A binder at this site has to cover exposed leucines and aromatic rings while accommodating the charged side chains that lie among them. The surface is formed by helices and loops of a GST N-terminal domain-containing protein, and the binder is a nanobody. Every structure and every shift in binding described here comes from a computed prediction of the variant's interface, not from measurement.

Target sequence: MGFEHVEGTERGSVRLFALSTCGWCKRTRELLEELGVAYDYIYVDLLEGEERENVIEELKRWNPSLSFPTLVINDEEVVVGFDPLSIKSSLR

Starting nanobody: EVQLVESGGGLVQPGGSLTLSCAASGFTISEVLVAWYRQAPGKKRELVAGILSGGGTFYMDSVKGRFTISRDNAKNSVYLQMNSLRAEDTAVYYCAALESTDKGFDEYWGQGTLVTVSS

This is the structural model for those sequences.
């Protein structure tokens, strides 16, 4: 997968599905970095071909609406949209 | 002792303005994320606006263009300027701060200040 890693304190598995042009996705990244959390992110709109199809298929399993941002924490909790307290409560 | 104290709530007519204040003690407000949440009767608490420690601001769509968040580091305070108020803005407004620590996160809340928008 084409996820990019951002260094920080390990608070579980944190994966952000985003669009490169999405303001709320930018705010979500800024929040994670403000909190000092290690996380991975992917800009789905910058992917092509089979890679994009695979990432979209995974995203559909977590968030059938295919809305952004979608944050998957510990491969079990999903935060859709921007919410600092929901994000904080899902981290270890 | 860590404390956040909101003030500035009250009764205002539709189209009016209010400024809410959130004064912090026991920590430095410029080192943490500060956000305003609100809770109307019978509804879940919702995010309104916030300011990151680096100064970046964010606003939910329902208030964007009408509300402005700012920070005064010398007064250790955050402000929410609310303009063009509407009946749906009626709620208890809470100031919250979120701080990372080595072991997790601490969150701090004020007691809330009531804003009523009514003719």
């Amino acid at each position: 997968m084409g996820f990019e890693h951002v260094e920080g304190t390990e608070r579980g598995s944190v994966r952000l599905f985003a669009l490169s042009t999405c303001g709320w996705c930018k705010r979500t990244r800024e929040l994670l970095e403000e909190l000092g959390v290690a996380y991975d992110y992917i800009y789905v709109d910058l992917l092509e071909g089979e890679e994009r199809e695979n990432v979209i298929e995974e995203l559909k399993r977590w968030n059938p609406s295919l809305s952004f941002p979608t944050l998957v924490i510990n491969d079990e909790e999903v935060v859709v949209g921007f919410d600092p307290l929901s994000i904080k409560s899902s981290l270890r | 002792e860590v404390q956040l104290v909101e003030s500035g709530g009250g009764l205002v007519q539709p189209g009016g303005s209010l400024t809410l204040s959130c004064a912090a003690s026991g920590f430095t407000i410029s080192e943490v994320l500060v956000a305003w949440y609100r809770q109307a009767p019978g509804k879940k608490r919702e995010l309104v606006a916030g300011i990151l420690s680096g100064g970046g601001t964010f606003y939910m769509d329902s208030v964007k263009g009408r509300f402005t968040i700012s920070r005064d580091n010398a007064k250790n305070s955050v402000y929410l300027q609310m303009n063009s108020l509407r009946a749906e803005d009626t709620a208890v407004y809470y100031c919250a701060a979120l701080e990372s620590t080595d072991k997790g996160f601490d969150e701090y809340w004020g007691q809330g200040t009531l804003v009523t928008v009514s003719s």

Residues are numbered sequentially along each chain, without an antibody numbering scheme. In the starting model, CDR1 and CDR2 meet target E34, and CDR2 also reaches R27, E30 and F82. CDR3 lies across the target around R11, L35 and K88, while framework residues cover target W24, F82, P84 and L85. Each variant is made from the parent sequence, meaning the best design up to that point.

L52->F, in CDR2, makes the modelled interaction much stronger. The leucine rests against target E30 and E34, and the phenylalanine keeps those contacts while also reaching L31. The larger ring probably fills the nonpolar space between the glutamates more completely. Elsewhere, binder E107 comes to lie against target L85. F52 enters the parent sequence.

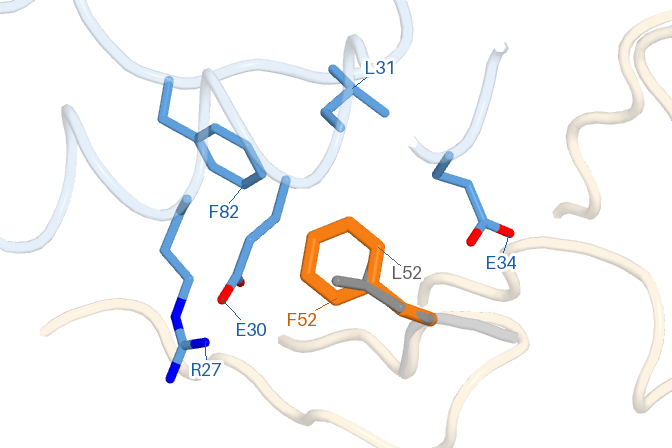
L52->F near target R27, E30, L31, E34 and F82, with the old side chain in gray, the new one in orange and target residues in blue. Each close-up shows one of several predicted models, with close polar atoms joined by dashes; the discussion ignores those that don't recur across predictions.

With S53->Y, next along CDR2, the modelled interaction gets much weaker. Serine hydrogen-bonds to target E34 through both its backbone and its hydroxyl. The tyrosine variant cannot be placed reliably, so its contacts are unknown, but a bulky ring seems a poor substitute for a short donor. The parent keeps S53.

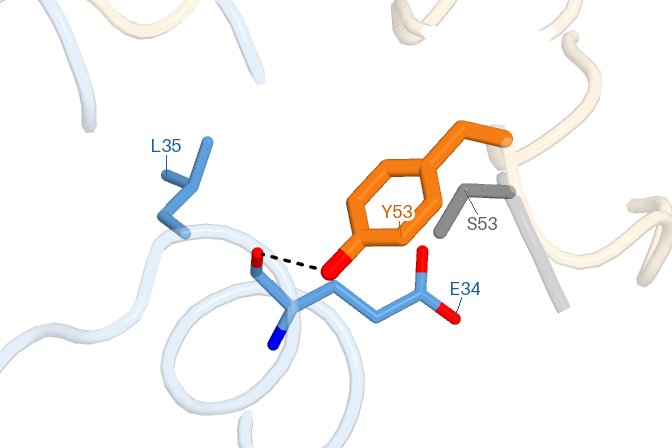
S53->Y beside target E34 and L35.

S53->Q also weakens the modelled interaction greatly and is set aside. Glutamine can donate hydrogen bonds, yet no dependable binding geometry emerges. Polarity alone appears insufficient, and serine's short reach may be what suits target E34.

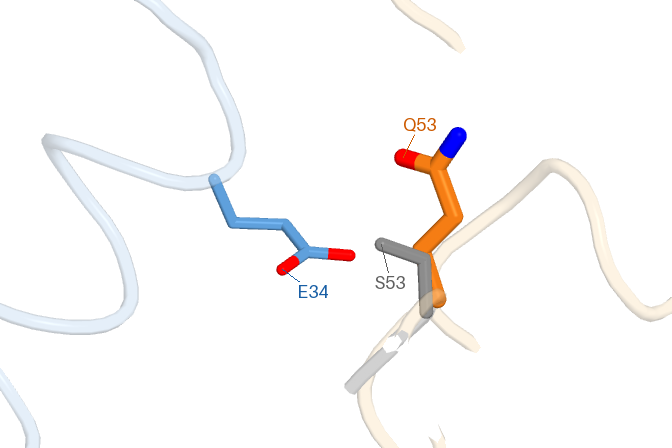
S53->Q beside target E34.

The CDR2 change F58->E leaves the modelled interaction far weaker. Phenylalanine lies against target R27 and F82, whereas the variant's placement is uncertain. Although glutamate could in principle pair with the arginine, this patch seems to favor a flat ring that suits both neighbors, and F58 stays.

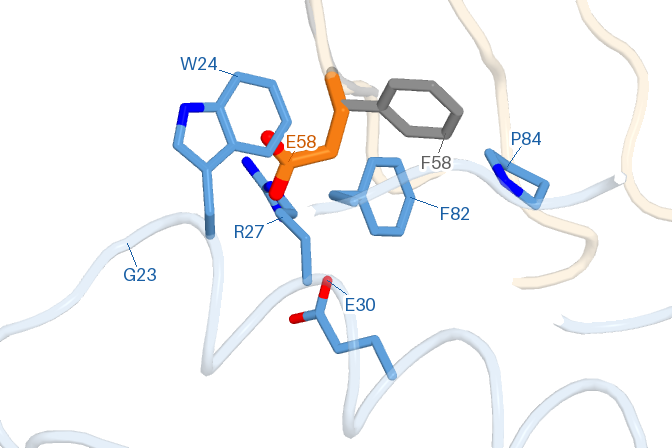
F58->E laid onto the parent's pose, with target G23, W24, R27, E30, F82 and P84.

In CDR3, F105->E gives a much weaker modelled interaction. The ring sits among target L35, V37 and L91 and the long side chains of R11 and K88. With glutamate there is no trustworthy pose, which suggests that nearby positive charges cannot repay the loss of hydrophobic contact. The change is dropped.

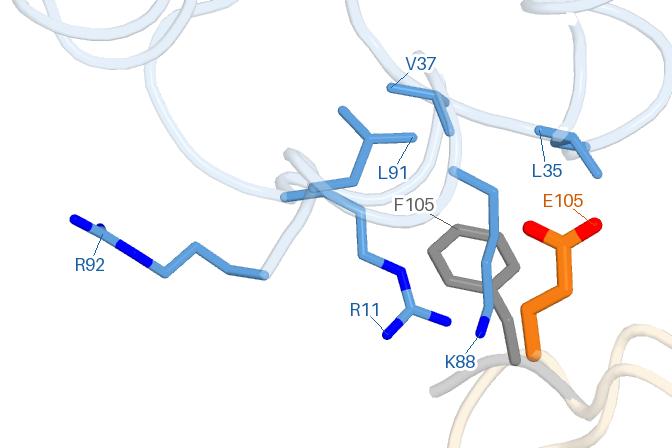
F105->E laid onto the parent's pose, among target R11, L35, V37, K88, L91 and R92.

E99->A, also in CDR3, strengthens the modelled interaction. Neither residue holds a consistent contact with the target, but binder F58 gains contact with target W24, and binder L98 with target P84. The benefit is presumably indirect, perhaps because removing a charge lets the loop settle differently. A99 joins F52 in the parent sequence.

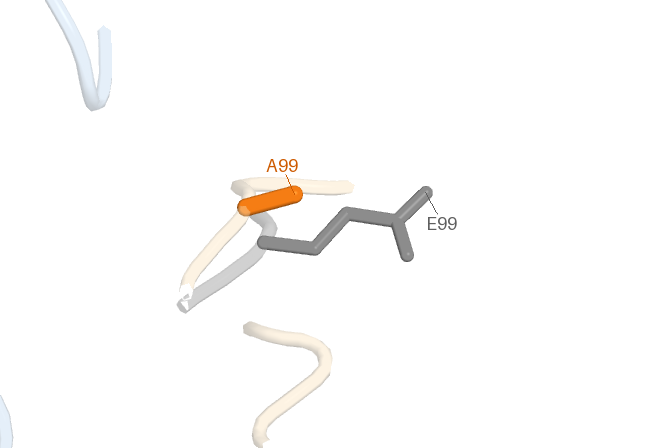
E99->A, with no target residue close enough to be drawn.

After V32->Y in CDR1, the modelled interaction gets stronger. Both side chains only graze target E34, and binder F105 loses its contact with target V37, so the contacts do not explain the gain. Y32 is carried forward with F52 and A99.

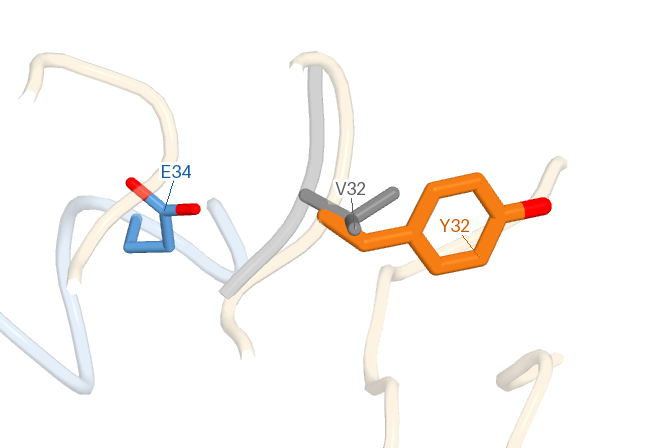
V32->Y near target E34.

S53->H makes the modelled interaction weaker. Histidine retains the backbone and side-chain hydrogen bonds to target E34 and adds packing against it, but the backbone of binder L33 loses its own bond to that glutamate. The larger residue may disturb the arrangement around E34, and serine is retained.

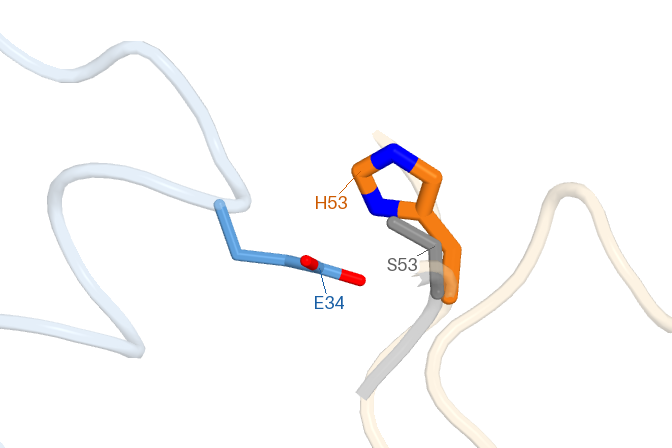
S53->H beside target E34.

A99->R leaves the modelled interaction about the same. Arginine, like the alanine in this parent, merely brushes target L35, and a new contact between binder F58 and target P84 brings no clear benefit. Since both residues fare better than glutamate would suggest for a long charged side chain, avoiding negative charge may matter more here than size. A99 remains.

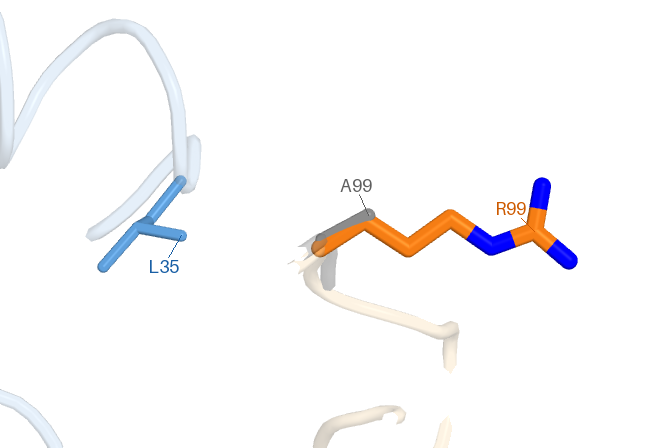
A99->R near target L35.

With T101->S in CDR3, the modelled interaction is essentially unchanged. The backbone hydrogen bond to target R11 fades to a marginal contact, and binder S100 loses its bond to the backbone of target L35. Those bonds therefore look dispensable in this setting. The parent keeps threonine.

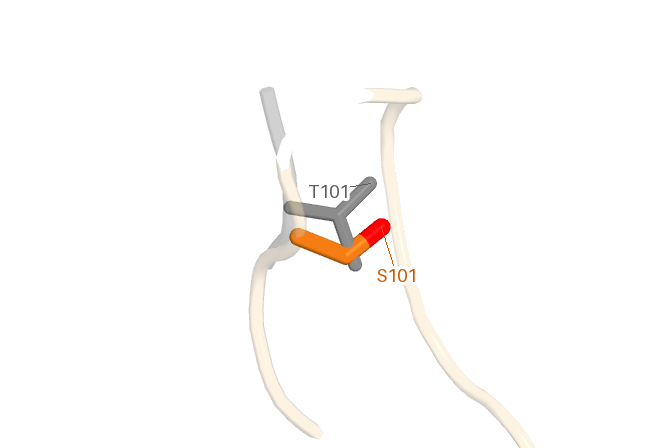
T101->S, with no target residue near enough to appear.

L33->D, in CDR1, sharply weakens the modelled interaction and is not kept. Leucine touches target P84 while its backbone bonds to target E34, and the aspartate variant has no reliable placement. Losing a nonpolar contact and bringing a carboxylate near E34 are both plausible causes.

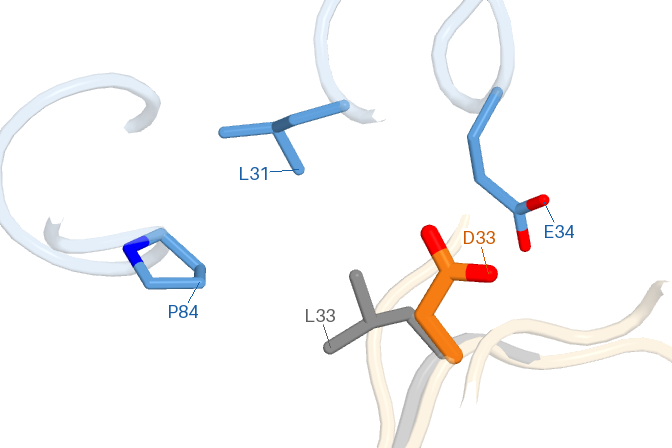
L33->D laid onto the parent's pose, with target L31, E34 and P84.

Under G104->A in CDR3, the modelled interaction becomes much weaker. Glycine's backbone bonds to target R11, whereas alanine only skims target L35 and K88. Binder L98 and S100 lose their respective packing and hydrogen bond at target L35, and binder Y37 loses a bond to target D83. New contacts from binder A99 to target L35 and from binder F105 to target R92 do not compensate. Such widespread effects from a methyl group suggest that the loop needs glycine's small size or backbone freedom, and G104 stays.

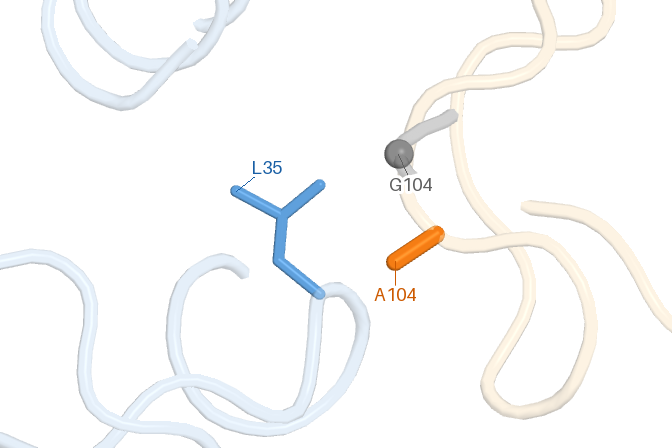
G104->A near target L35, with the old binder laid onto the new pose.

S53->Y, now on the parent carrying Y32 and A99, weakens the modelled interaction, though less severely than before. Tyrosine keeps the backbone bond to target E34 but trades the side-chain bond for packing. That glutamate gains a bond from the backbone of binder G54 and loses the one from binder L33. As with histidine, bulk seems to upset the local network, and the parent is unchanged.

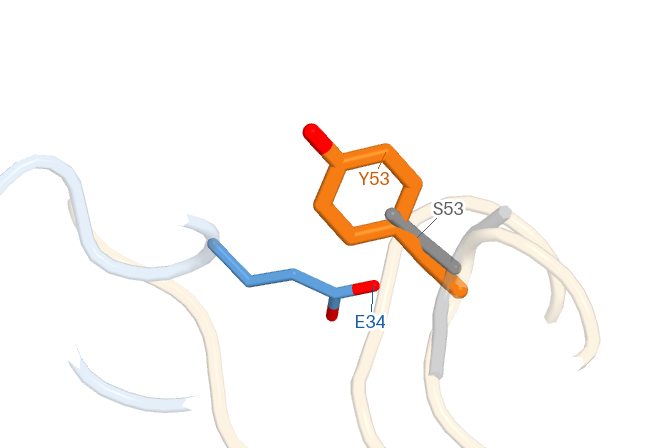
S53->Y next to target E34.

G104->P produces a far weaker modelled interaction and is discarded. The bond to target R11 disappears, proline finds no lasting contact, and the nanobody shifts on the target. Binder Y37 loses its bonds to target D83 and the L85 backbone, and binder F52 leaves target E34. Proline's rigid ring and missing amide hydrogen fit the inference that this loop depends on glycine.

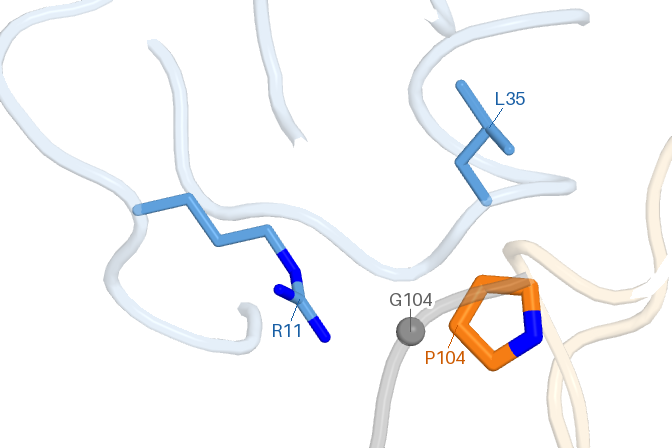
G104->P near target R11 and L35, with the old binder laid onto the new pose.

With L98->E in CDR3, the modelled interaction gets much weaker. Leucine sits against target L35 and K88, while the variant cannot be positioned with confidence. As at binder position 105, nonpolar contact seems more valuable than a possible charge pair with the lysine. L98 is retained.

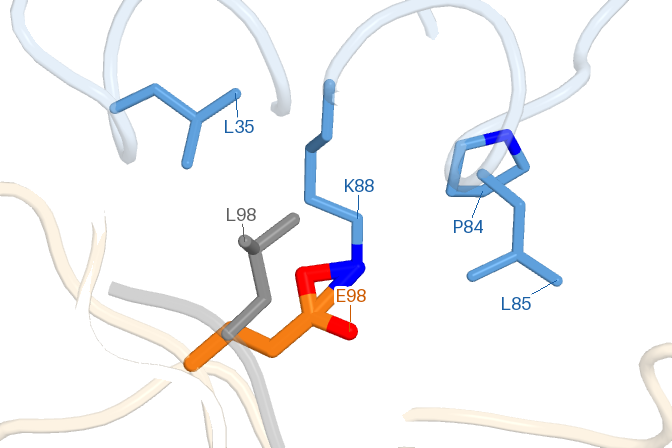
L98->E among target L35, P84, L85 and K88.

T101->V greatly weakens the modelled interaction. Instead of bonding to target R11, the residue lies against target E34 and bonds to it backbone to backbone. Binder L98 leaves target L35 and gains a backbone bond to K88, binder A99 and F105 pick up target L35 and V37 respectively, and binder Y37 loses its bonds to target D83 and L85. Valine resembles threonine in shape, yet serine is the tolerated replacement, so the hydroxyl may help hold the loop's conformation. T101 stays.

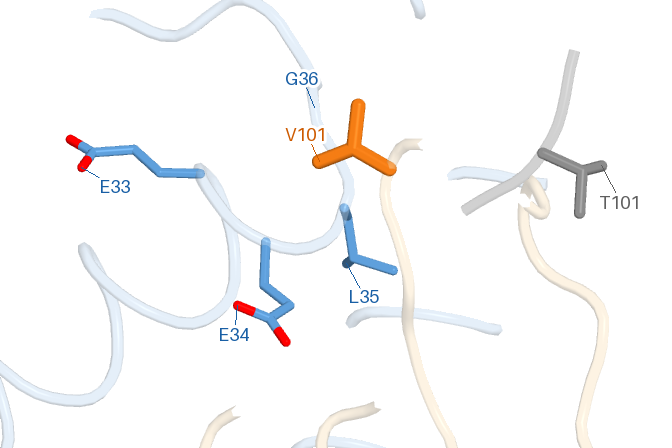
T101->V near target E33, E34, L35 and G36, with the old binder laid onto the new pose.

L33->W makes little difference to the modelled interaction. Tryptophan preserves the backbone bond to target E34 and the contact with P84, and adds packing on L31 and E34. Binder Y37 meanwhile loses its bonds to target D83 and L85, so gains and losses may cancel. The parent keeps leucine.

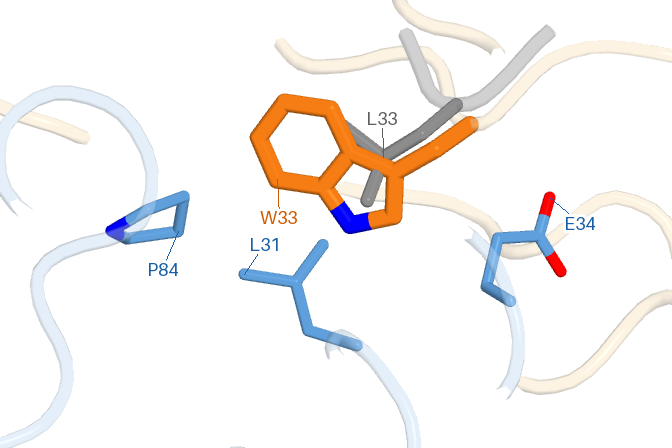
L33->W among target L31, E34 and P84.

The best design of the series combines V32->Y, L52->F and E99->A, and its modelled interaction is much stronger than that of the starting nanobody.

Final sequence: EVQLVESGGGLVQPGGSLTLSCAASGFTISEYLVAWYRQAPGKKRELVAGIFSGGGTFYMDSVKGRFTISRDNAKNSVYLQMNSLRAEDTAVYYCAALASTDKGFDEYWGQGTLVTVSS

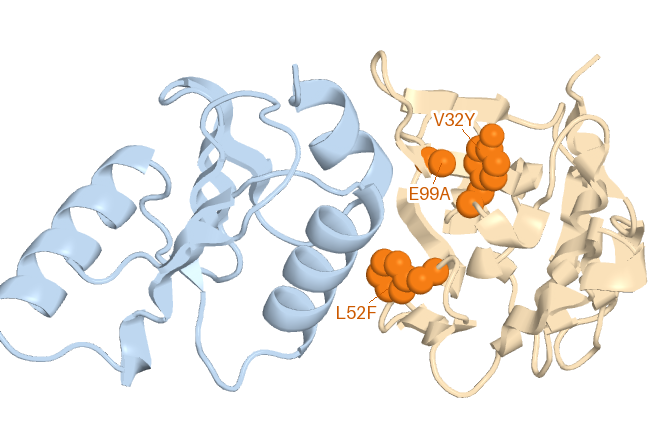
The whole final complex, with the target in pale blue, the binder in pale orange and side chains that differ from the start as orange spheres.

For this target, the predictions favor nonpolar packing even beside charged residues: phenylalanine at binder position 52 over target L31, at 58 against target W24, R27 and F82, and at 105 among target R11, L35, K88 and L91, with leucine at 98 alongside. Binder position 33 accepts leucine or tryptophan. Tyrosine is preferred to valine at 32, and alanine or arginine serves at 99, although neither position makes much direct contact. Binder Y37, L47, M60 and W109 complete the framework surface and E107 forms a salt bridge with target K88, but these positions are untested.

The predictions also favor small residues where geometry appears tight: serine at binder position 53 to bond with target E34, glycine at 104 beside target R11, and threonine or serine at 101. They argue against acidic side chains at 33, 58, 98, 99 and 105, larger residues at 53, valine at 101, and alanine or proline at 104.